Q: What chemical problem does this site pose for a binder?

A: The target, a GTP-binding protein from a Candidatus Lokiarchaeota archaeon, presents aromatic side chains on neighbouring strands and a helix, with acidic residues close by. A binder has to cover the greasy surface while finding partners for the charges. The structures and outcomes discussed here are all computed, with binding judged from predicted complexes rather than measured.

Q: The target sequence is: MEVETAVKTKKVSFIGTSGVGKTTLIKMLTNNVIPTEHQPTIALDFQNINFKDLQISMWELGGQEQFQFMWDDFIKGSSLICVVSDSTEKNVLETKKIISKYNNKRNQMIAIANKQDNKNKTLSPKEIQKSLGIETIGMVAIEKSNRRILLNLLEEKMRSL

The starting nanobody is: QVQLQESGGGLVQPGGSLRLSCAASGSTSRVDAYGWYRQPPGKQREWVATITNRGHAAYADSVKGRFAISRDNAKNTVYLQMNDLKPEDTAVYYCNATSIYGRSWGQGTQVTVSS

Predicted complex (target, then binder):
């Protein structure tokens, strides 16, 4: 029986258009301070955390069209792809296009329906799931109480492979 | 476990050109992307350019059309060709490698654009 001492590293890629809350979501998950001053910076960002016996490598991919050619390269090797929507009807339609282009049988993909606290302008997670055709979880990324719930979900999804 | 060493910085006049090199060693087969960042005097480090394993390149708006990132896989070296340099490009330039294990950074090379 082999010794089981190595930390397993699992990659999660976060995709979605600009403004849906990807950066905030990742900073919530990594328990980092969310800066109020933002620099125009990043086509790609990276954060690591340890959760249980996993090292979770979180990749934020830039949402602008000019970065889409890089998405195929960066999602390679992901245990999980999280597609983030701001839950508006317009953005859900854009998210459906992203899913149709990047969803494949080799990668597990879920949707995160962010900004659910804005009930006047957002579809419910169930409505979004019906439209997108993939598992969809509602989220309010600015609320730190969601951190452990989402971490447990990510860990569960990455272990099911 | 990727080690990065930048070179090619220096003093250059406005409108001039420089080519930065970033020699990579160690576990380079696991790198998904290389990039260049810069830190201007008194400012935060900012993104400049990224290149993927398949050769896709992306650039910050401030350098588009003037800078070109490239790589030579046989030499494990990443380049930043900087043309039409401006005083605003003065910074320490850092090479970066990104993999599932983290980011690796070089020590930086100074670029100064001054008359």
């Amino acid at each position: 029986m082999e010794v089981e001492t190595a930390v397993k590293t699992k990659k999660v890629s976060f995709i979605g258009t600009s403004g849906v809350g990807k950066t905030t979501l990742i900073k919530m998950l990594t328990n980092n301070v969310i800066p109020t001053e933002h620099q125009p910076t990043i086509a790609l960002d990276f954060q690591n955390i340890n959760f249980k016996d996993l090292q979770i490598s979180m990749w934020e991919l830039g949402g602008q069209e000019q970065f889409q050619f890089m998405w195929d390269d960066f999602i390679k090797g992901s245990s999980l792809i999280c597609v983030v929507s701001d839950s508006t009807e317009k953005n859900v339609l854009e998210t459906k296009k992203i899913i149709s282009k990047y969803n494949n049988k080799r990668n597990q993909m879920i949707a995160i329906a962010n900004k659910q606290d804005n009930k006047n302008k957002t579809l419910s997670p169930k409505e979004i799931q019906k439209s997108l055709g993939i598992e969809t979880i509602g989220m309010v990324a600015i609320e730190k109480s969601n951190r452990r719930i989402l971490l447990n979900l990510l860990e569960e999804k990455m272990r099911s492979l | 476990q990727v080690q990065l060493q930048e070179s090619g910085g220096g003093l250059v006049q406005p409108g001039g050109s420089l080519r930065l090199s970033c020699a990579a060693s160690g576990s380079t087969s696991r790198v998904d992307a290389y990039g260049w960042y810069r830190q201007p005097p008194g400012k935060q480090r900012e993104w400049v350019a990224t290149i993927t394993n398949r050769g896709h390149a992306a650039y910050a708006d401030s350098v588009k059309g003037r800078f070109a990132i490239s790589r030579d896989n046989a030499k494990n070296t990443v380049y930043l060709q900087m043309n039409d340099l401006k005083p605003e490009d003065t910074a320490v330039y850092y090479c970066n490698a990104t993999s599932i294990y983290g980011r690796s950074w070089g020590q930086g090379t100074q670029v100064t654009v001054s008359s």

How do they meet?

A: With each chain numbered sequentially, not by an antibody scheme, the binder's CDR2 loop lies against the target helix bearing Phe69, Met70 and Asp73. CDR3 lies on the strands around Phe46 and Trp59, while CDR1 touches Trp59 and Phe74. Each variant is made from, and compared with, the best design so far, called the template.

Q: What happens with lysine in place of the binder's His56, in CDR2?

A: It comes out ahead in the prediction and becomes the template. Histidine rests on the target's Phe69 and hydrogen-bonds to Asp73. Lysine still lies against Phe69, adds a hydrogen bond to its backbone and forms a salt bridge with Asp73. A flexible, positive side chain probably suits this acidic helix, enough to offset the loss of the binder's Trp47 contact with Thr41 and its Arg103 salt bridge with Asp45.

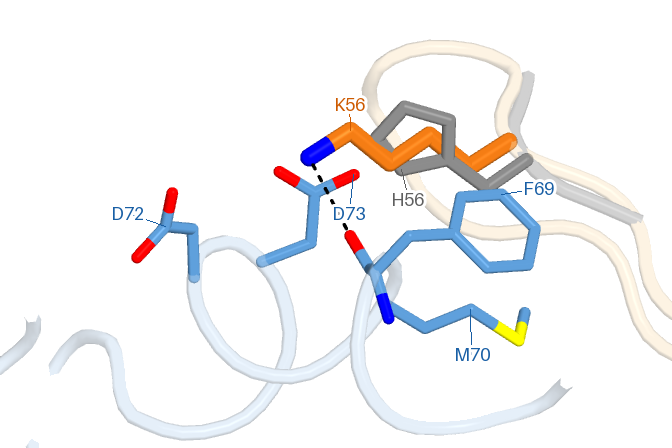
Lysine (orange) in place of His56 (gray), with the target's Phe69, Met70, Asp72 and Asp73 in blue. These views use one predicted model apiece and draw its polar contacts as dashes; the text follows the consensus of the predictions, so the two can differ.

Q: And serine in place of Thr52 in CDR2, with lysine in place of Tyr101 in CDR3?

A: Predicted affinity increases, and both are carried forward. Serine keeps threonine's hydrogen bond to the target's Asp73 and its packing against Phe74, but gives up Met70. Tyrosine rests on the target's Thr9, whereas lysine only grazes Thr9 and nearby strand residues. The contacts offer no clear explanation, and neither replacement can be credited alone.

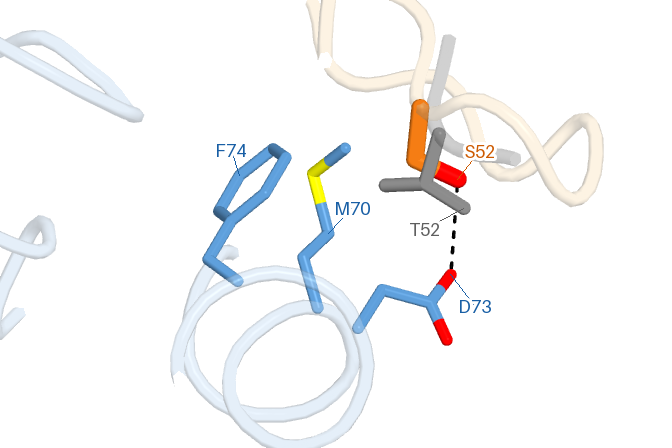
Serine in place of Thr52, beside the target's Met70, Asp73 and Phe74.

Q: What about valine in place of Ala33, in CDR1?

A: This variant is far less likely to bind, by the model. Both side chains sit against the target's Phe74, and the binder's Thr50 even gains contact with Met70. No lost contact accounts for the result, though a branched side chain may be too bulky here.

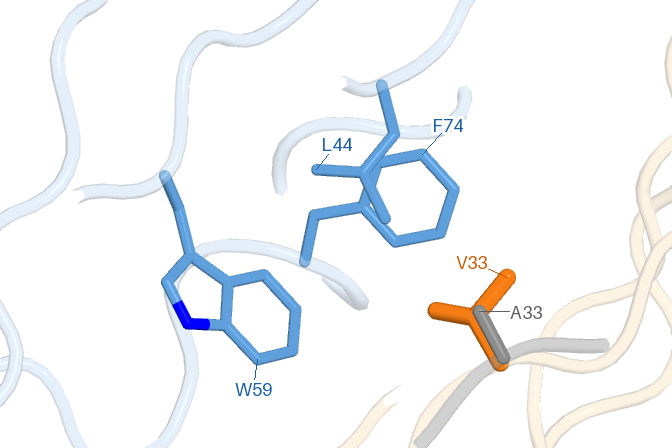
Valine in place of Ala33, with the target's Leu44, Trp59 and Phe74.

Q: Valine in place of both Tyr59 in CDR2 and Thr98 in CDR3?

A: Predicted affinity decreases sharply. The binder's position 59 stays peripheral, brushing the target's Gln66 instead of Phe67. Val98 keeps threonine's packing on the target's Phe46 and Trp59 and adds Leu44, but the binder's Ala58 loses Met70. Either replacement could be responsible.

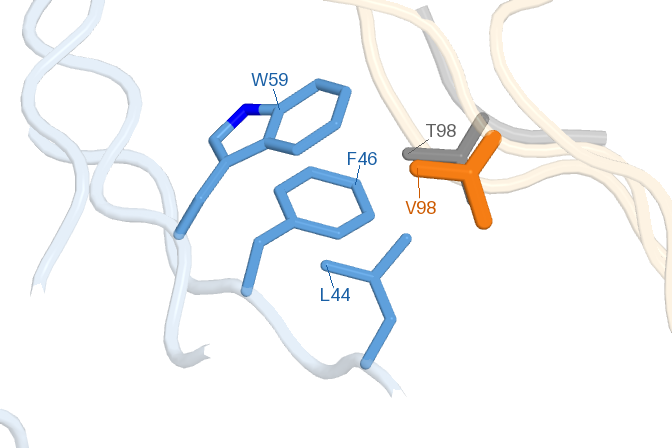
Valine in place of Thr98, with the target's Leu44, Phe46 and Trp59.

Q: How does histidine in place of Lys56 fare, with methionine in place of Ser99 in CDR3?

A: The pair comes out far behind in the prediction. The binder shifts, and position 56 trades the helix, including salt bridges to the target's Asp72 and Asp73, for Asp45 and Phe46 on a strand. Ser99 skims the target's Phe46 and Trp59, while methionine finds no stable contact. Undoing the earlier gain probably costs something, but histidine sits on the helix in the starting design, so it may not explain the shift alone.

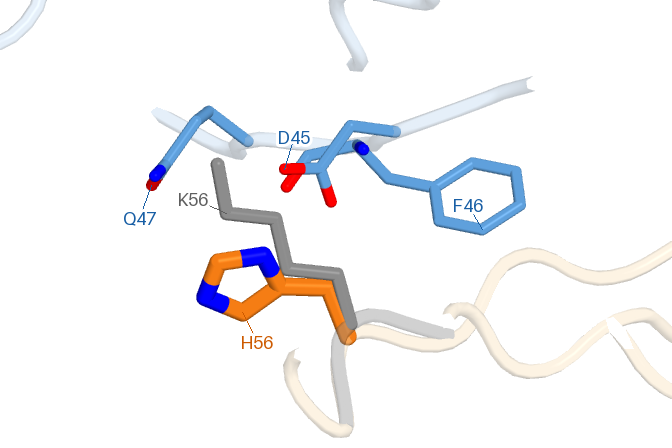
Histidine in place of Lys56 near the target's Asp45, Phe46 and Gln47, with the old binder laid onto the new pose.

Q: Tyrosine in place of Asp32, in CDR1?

A: By the model, it is less likely to bind. Aspartate touches the target's Trp59, and tyrosine spreads onto Leu44 and Phe46 as well. The pose moves, however. Despite new contacts with Gln66 and Met70, the binder's Ala33 leaves Phe74, Trp47 leaves Ala43, and Ser52 loses its hydrogen bond to Asp73. The ring seems to gain packing at the expense of the existing fit.

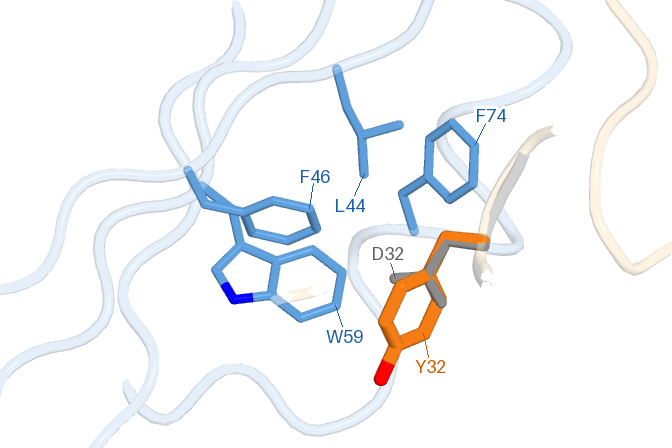
Tyrosine in place of Asp32 near the target's Leu44, Phe46, Trp59 and Phe74, with the old binder laid onto the new pose.

Q: What of alanine in place of Thr98 and aspartate in place of Lys101?

A: There is a large decrease in predicted affinity. Alanine keeps the target's Phe46 but no longer reaches Trp59, and aspartate lacks even lysine's light contacts. The binder's Ile100 also loses its backbone hydrogen bond to Ser57. CDR3 appears to loosen from the strands, though the two effects cannot be separated.

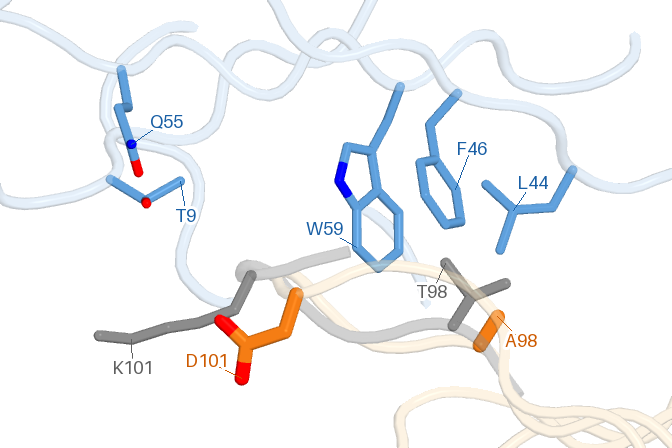
Alanine in place of Thr98 and aspartate in place of Lys101, with the target's Thr9, Leu44, Phe46, Gln55 and Trp59.

Q: Glutamate in place of Gly102, in CDR3?

A: The variant is more likely to bind, by the model, and becomes the template. Glycine lightly touches the target's Phe46 and Asn48, and glutamate only Phe46, so contacts do not explain the gain. Replacing a flexible glycine might steady the loop.

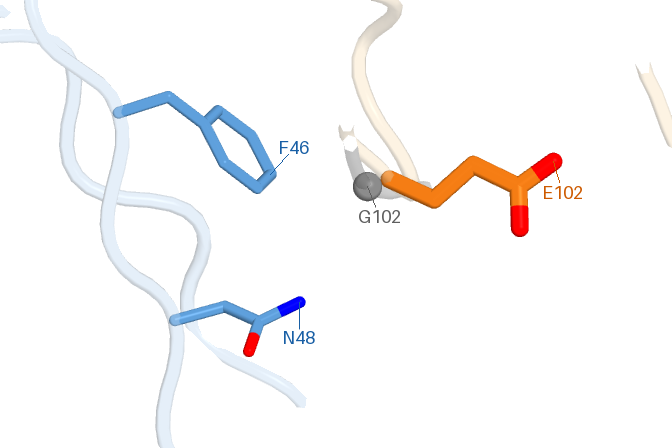
Glutamate in place of Gly102, near the target's Phe46 and Asn48.

Q: Arginine in place of Ser52?

A: It falls far behind in the prediction. Serine hydrogen-bonds to the target's Asp73 and nestles against Phe74, whereas with arginine the complex cannot be placed reliably. A positive charge might complement Asp73, but there is probably no room for so long a side chain.

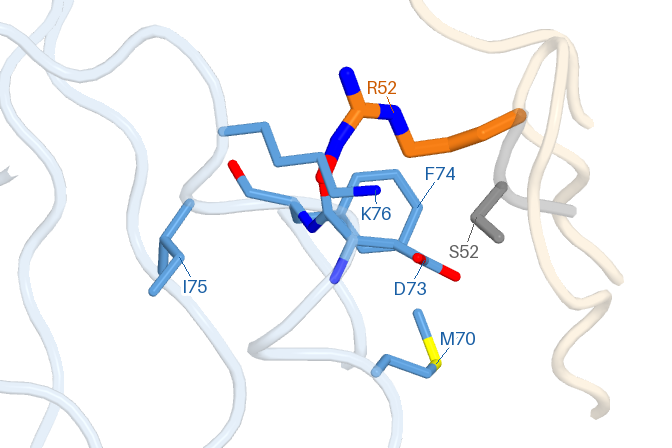
Arginine in place of Ser52, with the target's Met70, Asp73, Phe74, Ile75 and Lys76.

Q: And arginine in place of Ser99?

A: Predicted affinity decreases steeply. Like serine, arginine only skims the target's Phe46 and Trp59, and the binder's Ile100 even gains a backbone hydrogen bond to Trp59. The contacts leave this decrease unexplained.

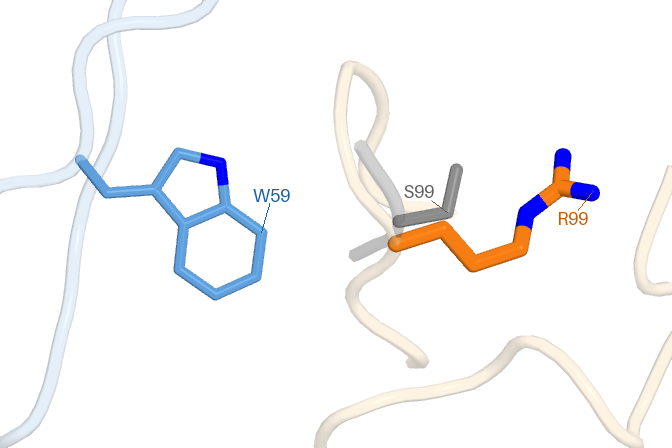
Arginine in place of Ser99, near the target's Trp59.

Q: What about threonine in place of Ser99, with glycine in place of Glu102?

A: Together they make binding much less likely, by the model. The faint contacts with the target's Phe46 and Trp59 are unchanged. Glycine reverses an earlier gain, and threonine's branching may disturb the loop, but neither effect is isolated here.

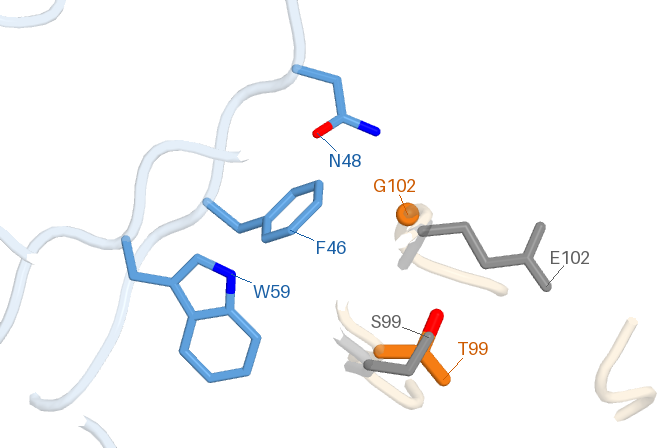
Threonine in place of Ser99 and glycine in place of Glu102, with the target's Phe46, Asn48 and Trp59.

Q: Phenylalanine in place of Ile100, in CDR3?

A: The prediction puts it far behind. The ring keeps isoleucine's contact with the target's Lys11 and adds Thr9, while the backbone hydrogen bond to Ser57 survives. The binder's Lys56 also gains a salt bridge with Asp72. Added contacts cannot explain the setback; perhaps isoleucine's branched shape better suits a backbone lying along a strand.

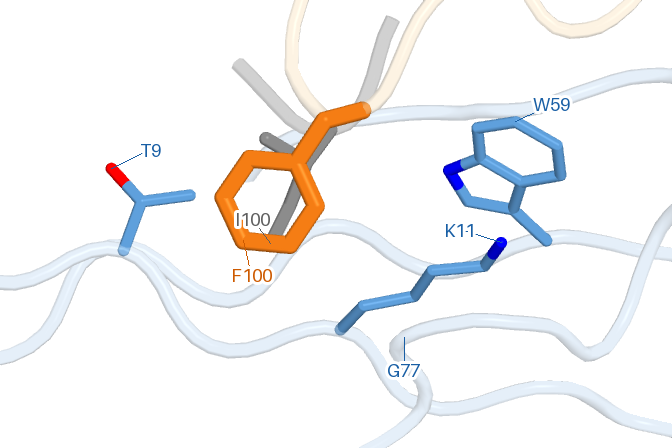
Phenylalanine in place of Ile100, with the target's Thr9, Lys11, Trp59 and Gly77.

Q: Methionine in place of Ser52, with tryptophan in place of Ser99?

A: Predicted affinity decreases greatly. No dependable pose emerges to compare with Ser52's hold on the target's Asp73 or Ser99's light contacts. Both replacements add bulk where arginine also fares poorly, so either could be the cause.

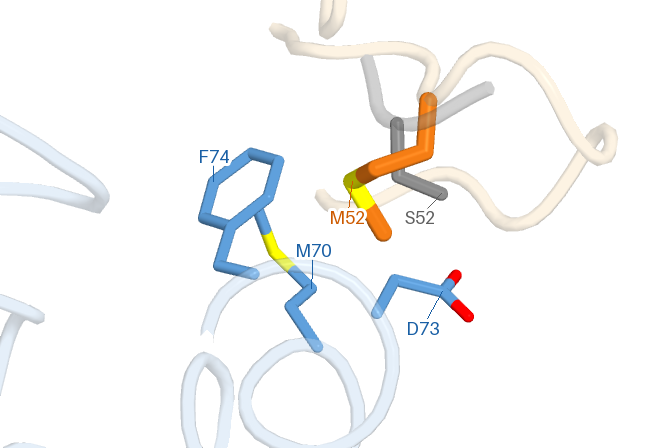
Methionine in place of Ser52, with the target's Met70, Asp73 and Phe74.

Q: How about leucine in place of Ala57, in CDR2?

A: The model makes it far less likely to bind. Alanine brushes the target's Phe69 and Met70, and leucine only Phe69. The larger side chain gains no packing, but so small a contact change hardly explains the result.

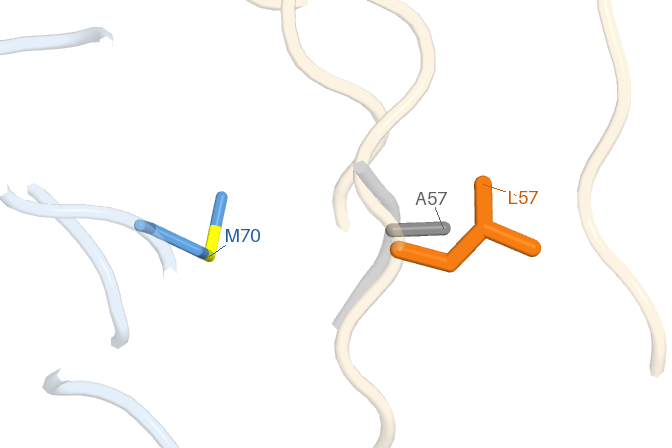
Leucine in place of Ala57, near the target's Met70.

Q: Glycine in place of Ser52?

A: It comes out far behind in the prediction. Without serine's hydroxyl, the hydrogen bond to the target's Asp73 disappears, leaving only faint contact with Met70 and Phe74. The binder's Lys56 loses its salt bridge with Asp73 too, suggesting that serine helps organise the loop around that charge.

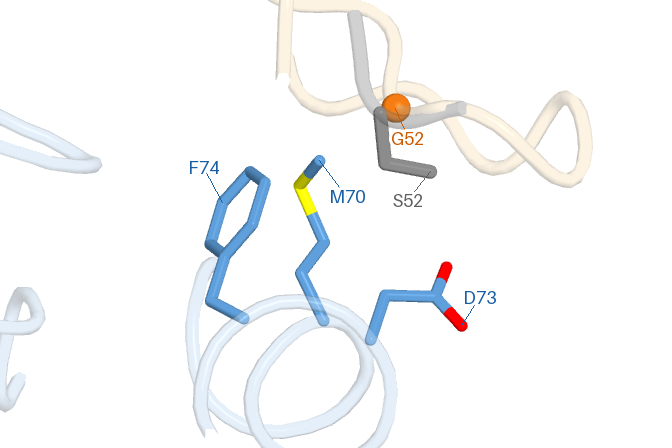
Glycine in place of Ser52, with the target's Met70, Asp73 and Phe74.

Q: Threonine in place of Ala33, with proline in place of the binder's Tyr59?

A: Predicted affinity decreases by a wide margin. Threonine still meets the target's Phe74, while proline loses tyrosine's slight touch on Phe67. The binder's Arg54 gains contact with Lys76 but loses its salt bridge with Asp73, Trp47 leaves Ala43, and Lys64 no longer hydrogen-bonds to Gln66. Threonine may crowd the site, as valine seems to, or proline may distort the backbone.

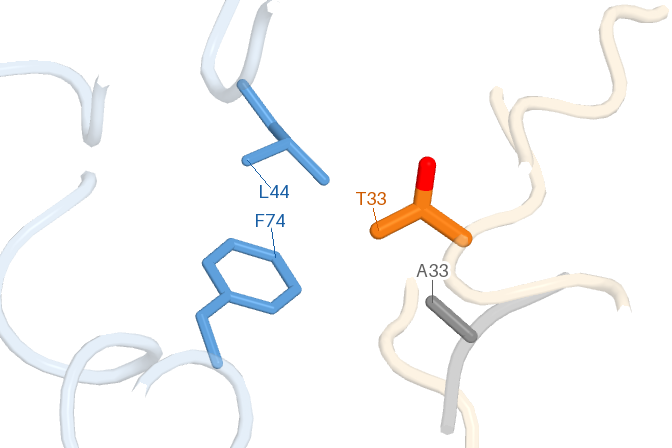
Threonine in place of Ala33, with the target's Leu44 and Phe74.

Q: Which design is best overall?

A: The template carrying Ser52, Lys56, Lys101 and Glu102, which comes out far ahead of the start in the prediction, with a confidently modelled interface.

Its sequence is: QVQLQESGGGLVQPGGSLRLSCAASGSTSRVDAYGWYRQPPGKQREWVATISNRGKAAYADSVKGRFAISRDNAKNTVYLQMNDLKPEDTAVYYCNATSIKERSWGQGTQVTVSS

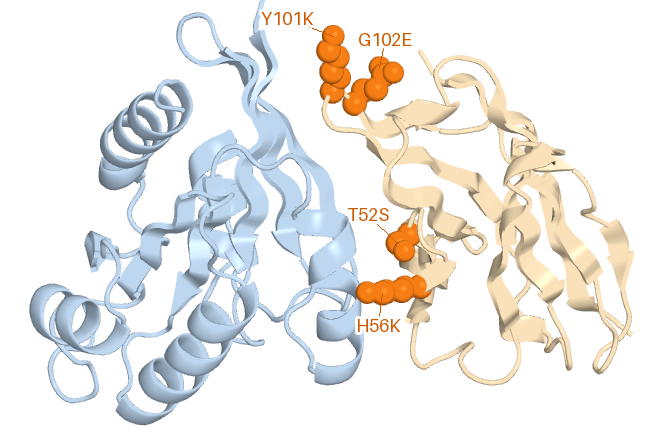
The final complex, with the target pale blue, the binder pale orange and side chains that differ from the start as orange spheres.

Q: So what does this target want from a binder?

A: Around the target's Asp73, the predictions favor a small hydroxyl-bearing side chain at binder position 52, supported by positive Arg54 and Lys56. On the hydrophobic surface they favor keeping compact residues: Ala33 against Phe74, Ala58 against Phe67 and Met70, Asp32 beside Trp59, and Thr98 across Phe46 and Trp59. The framework's Trp47 covers Ala43 and Phe67, and Lys64 hydrogen-bonds to Gln66.

Along the strands, the favored design has Ile100 against the target's Lys11 with its backbone bonded to Ser57, Lys101 against Thr9, and Arg103 paired with Asp45. Glutamate is preferred to glycine at 102, for unclear reasons.

The predictions argue against glycine or long side chains at binder position 52, and against extra bulk at 32, 33, 57, 99 or 100. Here, more contacts do not reliably mean higher predicted affinity.